Researcher: This site on a serine protease from Roseobacteraceae mixes acidic and basic helical patches with exposed hydrophobic groups. How can an antibody Fv satisfy the charges while covering the nonpolar surface?

The target is MLNGLRAEAGLAPLSASSALEKAARRHARDMARRGFFAHSGSDGSDVMDRARRAGYRPCQIAENIAKGQRSVEEVVADWMTSPGHRRNMLNDGVRDYGMVRGDGNVWVLVLGRDGC

The starting Fv is VH: EVQLQESGPSLVKPSQTLSLTCSVTGDSFPVDEFSWIRKFPGNKLEYMGYILDDGDTGYHPSLKSRISITRDTSKNQYYLQLNSVTTEDTATYYCASHSEPVWGAGTTVTVSS VL: DIVLTQSPATLSVTPGDSVSLSCRASQSIGKFLHWYQQKSHESPRLLIKYAYLRVSGIPSRFSGSGSGTDFTLSINSVETEDFGMYFCQQAKTDISTFGGGTKLEIK

Co-folded model of the target and the binder:
């Protein structure tokens, strides 16, 4: 779905990254376990820090978070109808992604590019 | 549960500035996006603009020269300022969050001498 | 500017009837169309997002369909609480637009 929307915008498809998925999963777990909803982790980390800790070497990074959506299609649709979230999903500088649905229906999408 | 409440004057004179406040209560998200929408007499809705969690804004082209949307994150308040109003700005004004989404109850503003 | 044209402007029905409301976009918006209900003296209530995704808590008698330029909101077996205004909204662009509305009223 994400790559279909990017193709419609004339953008290159993104590759799944196990490192970015790990970063996304850890943040989703943090938010669910600690009961908060923010880009900043409970330890003060940002998405760049979390990607590095997961073994990614980001030169570009972006993050979308959401809570409550019942499917991938719903959460992607909601992000695409939000100017800020849409800007991240249609960023032509990113190459990789990691996306998870965590406990409590907390969703995290991390978008990135390494090796700039 | 997030709740939004618009407040401000119900009557404004032509050429003055309309200033409205949206107060957000409940379990709001600091990363949410907020919009101002108005409904004219005759049930026409107009999307006026938005403010992102990083402070960036976007405005309806017909309003760009006289609209300002701002926020105070420490108070969980969002503001609409519309300069140089005319009777054509008479409407019910709503604030809305993108999450859930949630709309405020609306506040009716009449622009009249 | 993306213009949304809703038809009919008014739809008079008896409770129990099934109805369809139309929204046509002046250019393709994919599935980035939302449907709202607004009753007198209430704020708008989102029914359907992304052309067909029913919002949690909305009765299953409401459904949406369409893609590109032509969209439909269907209400199967209208109930008395369904009377009011219905608006479509395009969400493809950062500054969205609304249709002119369809009034659903009792015959």
């Amino acid at each position: 779905m994400l790559n279909g929307l990017r193709a419609e915008a004339g953008l290159a498809p993104l590759s799944a990254s196990s490192a970015l998925e790990k970063a996304a999963r850890r943040h989703a777990r943090d938010m669910a376990r600690r009961g908060f909803f923010a880009h900043s982790g409970s330890d003060g980390s940002d998405v760049m820090d979390r990607a590095r800790r997961a073994g990614y070497r980001p030169c570009q990074i972006a993050e979308n978070i959401a809570k409550g959506q019942r499917s991938v299609e719903e959460v992607v649709a909601d992000w695409m109808t939000s100017p800020g979230h849409r800007r991240n999903m249609l960023n032509d500088g990113v190459r990789d992604y990691g996306m998870v649905r965590g406990d409590g229906n907390v969703w995290v999408l991390v978008l990135g590019r390494d090796g700039c | 549960e997030v709740q939004l409440q618009e407040s401000g004057p119900s009557l404004v004179k032509p050429s003055q500035t309309l200033s409205l406040t949206c107060s957000v209560t409940g379990d709001s998200f600091p990363v949410d996006e907020f919009s101002w929408i108005r409904k004219f007499p005759g049930n026409k809705l107009e999307y006026m603009g938005y403010i992102l969690d990083d402070g960036d804004t976007g405005y309806h082209p017909s309003l760009k020269s006289r609209i300002s949307i701002t926020r105070d994150t420490s108070k969980n308040q969002y503001y609409l300022q519309l300069n140089s109003v005319t009777t054509e700005d008479t409407a019910t004004y709503y604030c809305a969050s993108h999450s859930e989404p949630v709309w405020g109850a609306g506040t009716t503003v009449t622009v009249s001498s | 500017d993306i213009v949304l044209t809703q038809s009919p402007a008014t739809l008079s029905v008896t409770p129990g009837d099934s109805v369809s409301l139309s929204c046509r976009a002046s250019q393709s918006i994919g599935k980035f169309l939302h449907w709202y209900q607004q009753k007198s003296h209430e704020s708008p209530r989102l029914l359907i997002k992304y052309a067909y995704l029913r919002v949690s808590g909305i009765p299953s008698r409401f459904s949406g369909s369409g893609s590109g330029t032509d969209f439909t909101l269907s209400i199967n077996s209208v109930e008395t609480e369904d009377f009011g205004m219905y608006f479509c909204q395009q969400a493809k662009t950062d500054i969205s637009t609304f249709g002119g509305g369809t009034k659903l009223e009792i015959k």

Modeller: All structures and binding effects here are computed rather than measured, so they may be mistaken. H: and L: mark the binder's heavy and light chains, each numbered sequentially, and target residues have no prefix.

Researcher: Could H:F29L+L:Y52R cost the binder some of its grip?

Modeller: Yes, the predicted grip loosens greatly. In CDR-H1, leucine loses the contact H:F29 makes with F37. In CDR-L2, arginine replaces tyrosine's hydrogen bond and packing against E73 with a salt bridge. Either lost ring could matter.

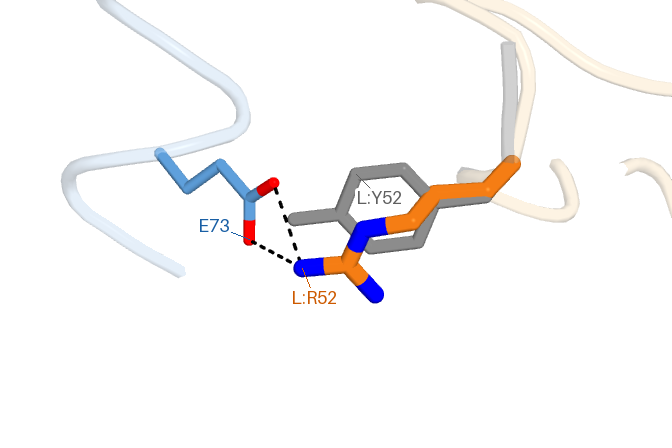
L:Y52R beside E73, with the old side chain gray, the new one orange and target residues blue. Only one of the repeated predictions is pictured each time, with dashes for its possible hydrogen bonds; the text goes by what most predictions agree on, which may be fewer bonds.

Researcher: Will H:F29Y+L:K92D let the binder engage more strongly?

Modeller: No, far less strongly in the prediction, with no reliable pose. Originally H:F29 meets F37 and L:K92 in CDR-L3 grazes R86. The added hydroxyl or the reversed charge could be responsible.

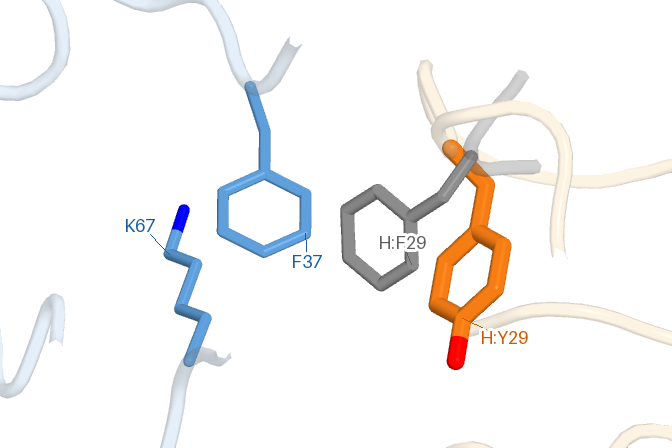
H:F29Y with F37 and K67.

Researcher: Explain what L:F32V+L:L53V+L:D94Y does to binding.

Modeller: It severely impairs predicted binding, and the placement is uncertain. In the running best, L:F32 covers L5, M80 and T81, L:L53 meets E74, and L:D94 touches P83 and pairs with R86. The smaller valines may leave gaps.

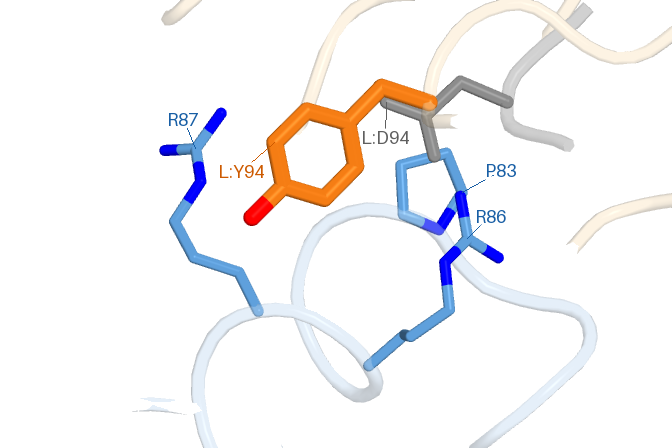
L:D94Y with P83, R86 and R87.

Researcher: Indicate whether L:Y50M+L:L53I raises, lowers or preserves binding.

Modeller: It lowers predicted binding sharply. L:Y50 in CDR-L2 spans M1, E73 and A77, whereas methionine keeps only A77. L:I53 meets E73 instead of E74, and H:H98 loses its hydrogen bond to the D78 backbone. New polar contacts with R87 and H39 apparently cannot compensate.

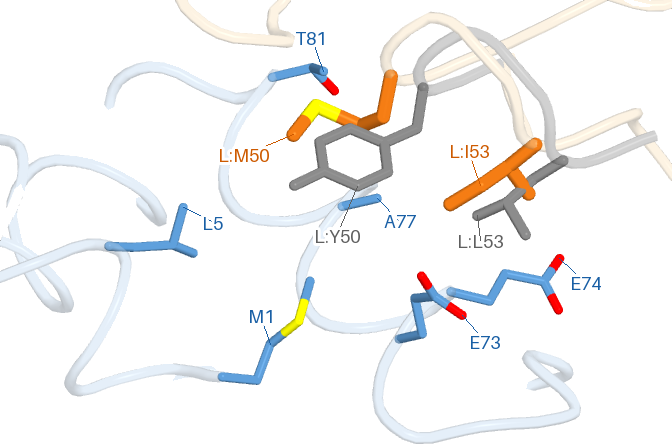
L:Y50M+L:L53I with M1, E73, E74 and A77.

Researcher: Could L:L53D+L:K92W weaken the hold?

Modeller: Yes, the modelled hold is much weaker, without a dependable pose. Aspartate puts negative charge where leucine meets acidic E74, which may repel it. Tryptophan also adds bulk where lysine only skims R86.

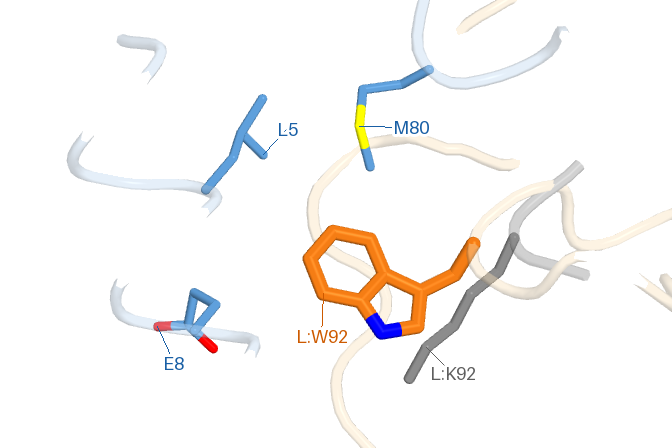
L:K92W with L5, E8 and M80.

Researcher: Will L:L53N+L:A91Q strengthen engagement?

Modeller: No, expected engagement is far weaker, and the new contacts are uncertain. L:A91 lies against T81, its backbone hydrogen-bonded to R86, while L:L53 meets E74. Polar amides may be costly to bury at these nonpolar positions.

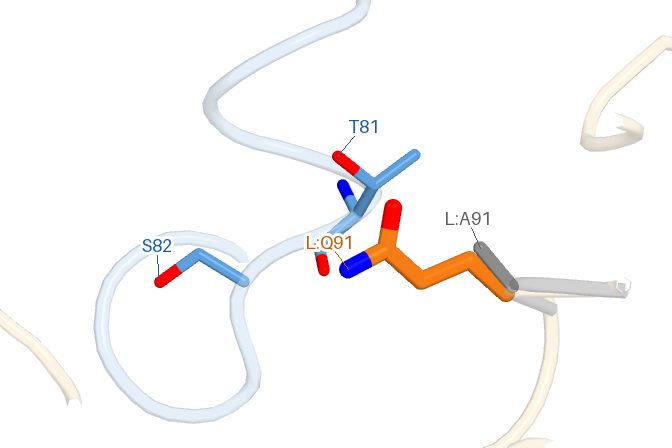
L:A91Q, laid onto the earlier design's pose, with T81 and S82.

Researcher: Explain what L:Y50F+L:D94G does.

Modeller: It impairs predicted binding. Phenylalanine keeps A77 but loses M1 and E73, while glycine gives up the R86 salt bridge and most contact with P83. L:K92 gains a salt bridge to E8, but the thinner coverage may outweigh it.

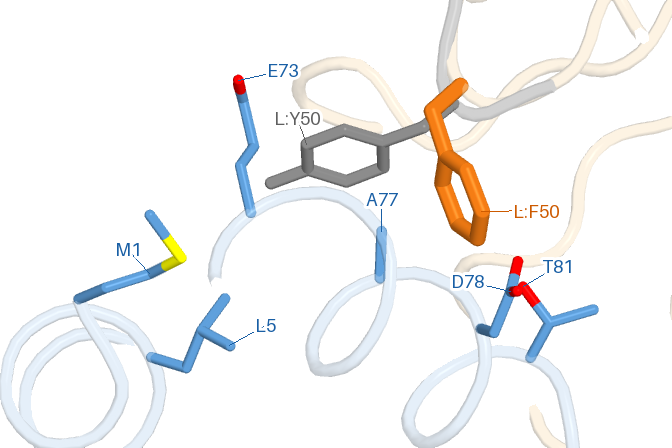
L:Y50F with M1, E73 and A77.

Researcher: Does L:Y52R+L:D94Q raise, lower or preserve binding?

Modeller: It lowers binding in the model. Arginine again trades the ring's contacts for a salt bridge to E73, and L:R54 loses its backbone hydrogen bond to R70. Neutral glutamine only brushes P83 and R86, seemingly offering little in place of aspartate's charge.

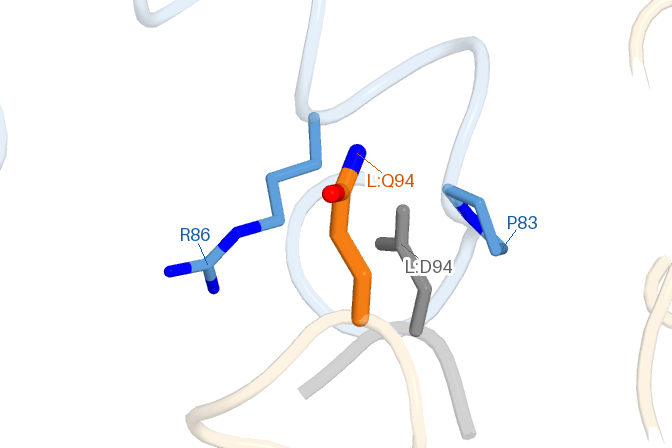
L:D94Q with P83 and R86.

Researcher: Could H:L52I+L:D94Y loosen the grip?

Modeller: No, the predicted grip tightens, and this becomes the running best. In CDR-H2, isoleucine adds P83 to leucine's contact with G84. Tyrosine gives up the salt bridge but lies against P83 and R86, where a ring can cover proline and arginine's flat surface. L:H34 gains a hydrogen bond to T81, and L:K92 pairs with E8. L:D94Y also appears in the much weaker design with two valines, so its partners evidently matter.

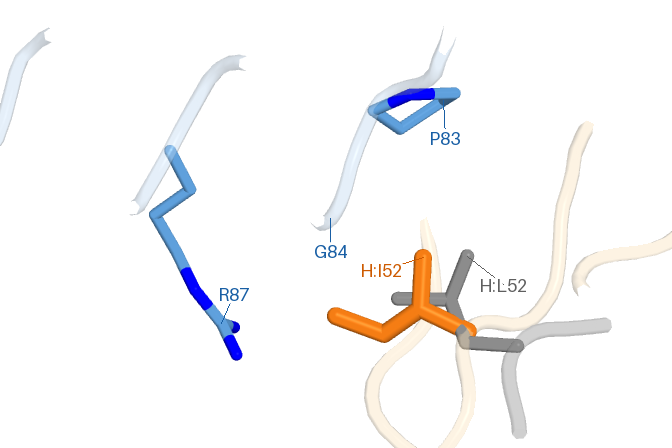
H:L52I with P83, G84 and R87.

Researcher: Will H:E33D+H:S99R make the binder engage more strongly?

Modeller: Yes, more strongly by prediction, and both changes carry forward. The shorter acid in CDR-H1 keeps its hydrogen bonds to S82 and the G84 backbone and now touches P83, suggesting a snugger fit. In CDR-H3, arginine reaches F37, where serine has no lasting target contact.

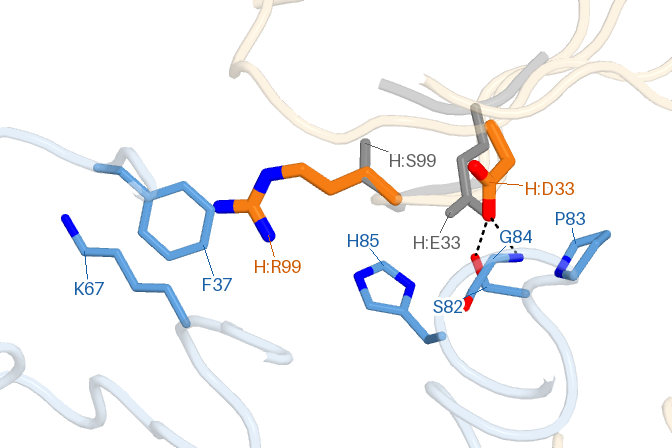
H:E33D+H:S99R with F37, S82, P83 and G84.

Researcher: Explain the effect of H:I52T+H:D53Y+L:L53I.

Modeller: It enhances predicted binding, giving a new running best. H:D53 has no stable contact, whereas tyrosine settles against H39, G84 and H85 and hydrogen-bonds to N88. H:T52 retains P83 and G84, and L:I53 retains E74, though H:R99 leaves F37. The new ring is the likeliest contributor, but is not tested alone.

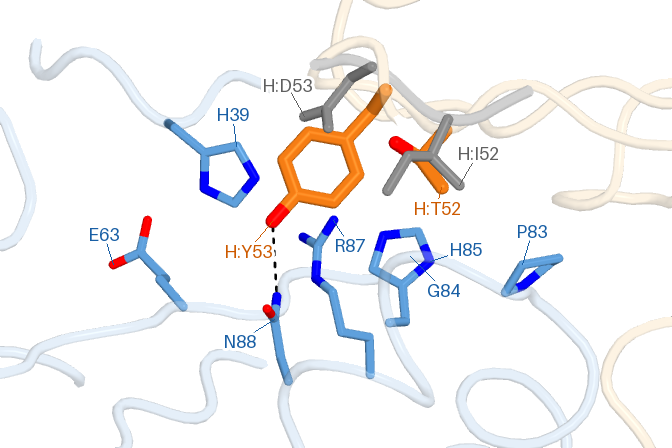
H:D53Y+H:I52T with H39, P83, G84, H85 and N88.

Researcher: Indicate whether H:D33Y+L:K31W raises, lowers or preserves binding.

Modeller: It lowers predicted binding steeply. Tyrosine loses aspartate's hydrogen bonds to S82, H85 and G84, bonding to the T81 backbone instead. In CDR-L1, tryptophan reaches M1, where lysine grazes E73. The pose shifts, perhaps to accommodate the bulk, and H:V31 loses F37, A38 and I65.

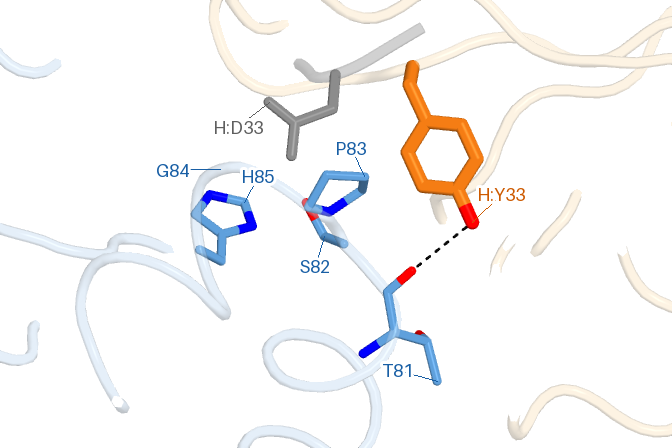
H:D33Y with T81, S82, P83, G84 and H85.

Researcher: Could H:Y53D+L:Y94D cost some grip?

Modeller: Yes, a great deal in the prediction. Restoring H:D53 leaves only a faint touch on H39 in place of the ring's broad contact. L:D94 regains its R86 salt bridge, but the H:D54–R87 and L:K92–E8 pairs disappear. Together, the rings appear to serve better than the acids.

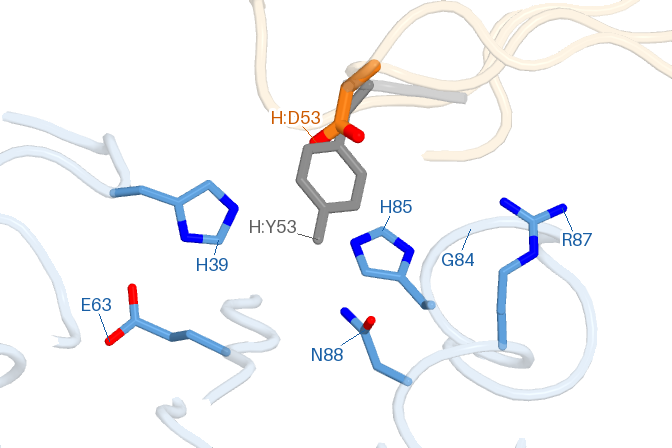
H:Y53D with H39, G84, H85 and N88.

Researcher: Will L:I53Y+L:A91L strengthen engagement?

Modeller: No, predicted strength is about the same, so the running best stays. Tyrosine has less contact with E74 than isoleucine, while leucine keeps alanine's T81 contact and backbone bond to R86. Elsewhere, gains at E63 and F37 may offset losses at L5 and M1.

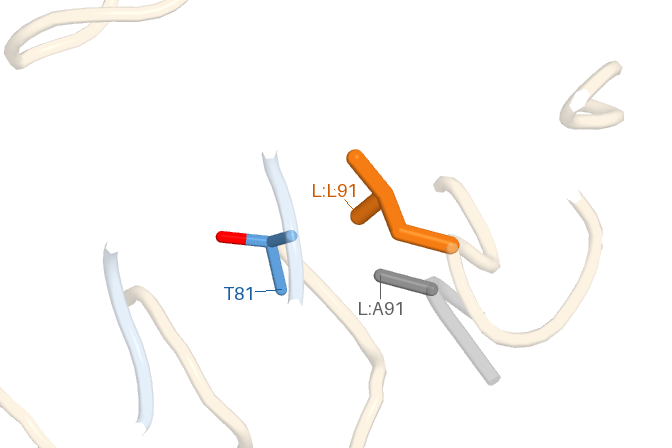
L:A91L with T81.

Researcher: Explain what H:F29Y+L:K31I does to binding.

Modeller: It greatly impairs modelled binding. Tyrosine keeps F37 and adds K67, while isoleucine loses lysine's faint contact with E73. H:V31 leaves A38 and H:Y53 leaves H39, but these modest differences do not clearly explain so large a drop.

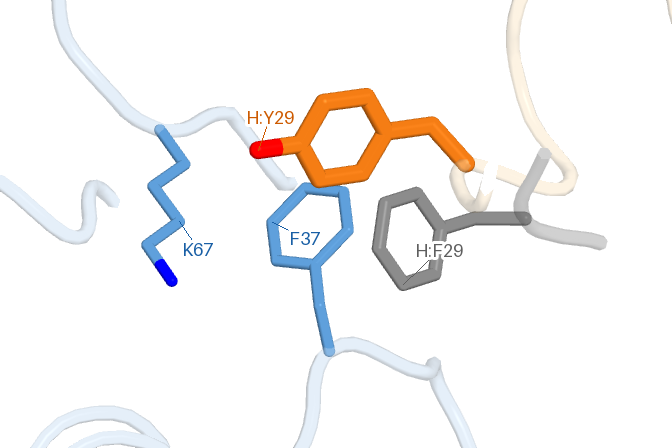
H:F29Y with F37 and K67.

Researcher: Does H:Y53D+H:D54G+L:F32Y raise, lower or preserve binding?

Modeller: It lowers expected binding heavily. CDR-H2 loses both the ring against H39, G84 and H85 and the H:D54 salt bridge to R87. L:Y32 meets T81 instead of L5 and M80, perhaps because its hydroxyl suits that hydrophobic patch poorly.

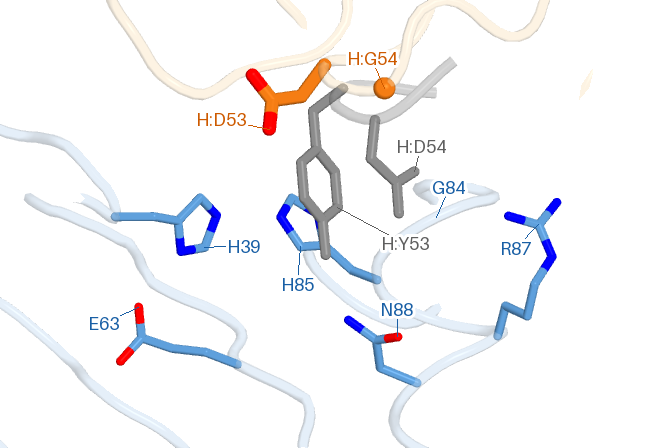
H:Y53D+H:D54G with H39, G84, H85, R87 and N88.

Researcher: Could L:I53L+L:A91F+L:Y94D weaken the hold?

Modeller: Yes, the predicted hold weakens. Leucine still meets E74, and phenylalanine preserves the T81 and R86 contacts. Aspartate again swaps the ring's packing on R86 for a salt bridge, and the L:H34–T81 and L:K92–E8 links vanish. That points toward L:Y94D, though crowding by phenylalanine remains possible.

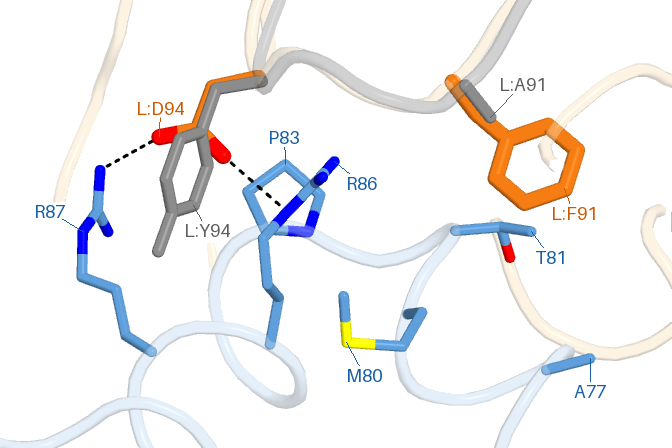
L:A91F+L:Y94D with T81, P83 and R86.

Researcher: Which design is best overall?

Modeller: The one carrying H:E33D+H:L52T+H:D53Y+H:S99R+L:L53I+L:D94Y. Its predicted binding is far better than the start's, with a confidently modelled interface.

Its sequence is VH: EVQLQESGPSLVKPSQTLSLTCSVTGDSFPVDDFSWIRKFPGNKLEYMGYITYDGDTGYHPSLKSRISITRDTSKNQYYLQLNSVTTEDTATYYCASHREPVWGAGTTVTVSS VL: DIVLTQSPATLSVTPGDSVSLSCRASQSIGKFLHWYQQKSHESPRLLIKYAYIRVSGIPSRFSGSGSGTDFTLSINSVETEDFGMYFCQQAKTYISTFGGGTKLEIK

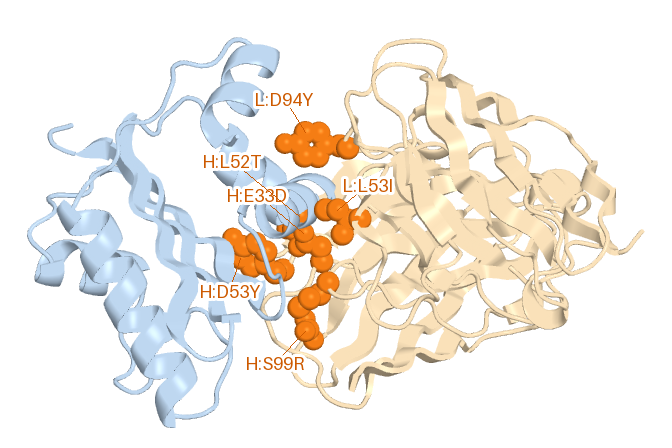
The whole final complex, with the target pale blue, the binder pale orange and side chains that differ from the start as orange spheres.

Researcher: What does this target want from a binder?

Modeller: The predictions favor close coverage of the stretch from T81 to N88, though grouped changes make each position's share an inference. They favor a short acid, H:D33, bonding to S82, G84 and H85, with tyrosines at H:53 against H39 and H85 and at L:94 against P83 and R86. Complementary charges accompany these: H:D54 and H:D56 with R87, L:K49 with E74 and D78, and L:K92 with E8.

Around that core, they favor keeping H:F29 on F37, L:F32 on L5 and M80, and L:Y50 and L:Y52 by E73, with nonpolar side chains at L:53 and L:91. They disfavor designs that shrink those rings or alter their hydroxyls, put bulk at H:33, place an acid beside E74, or trade a well-seated ring for a salt bridge.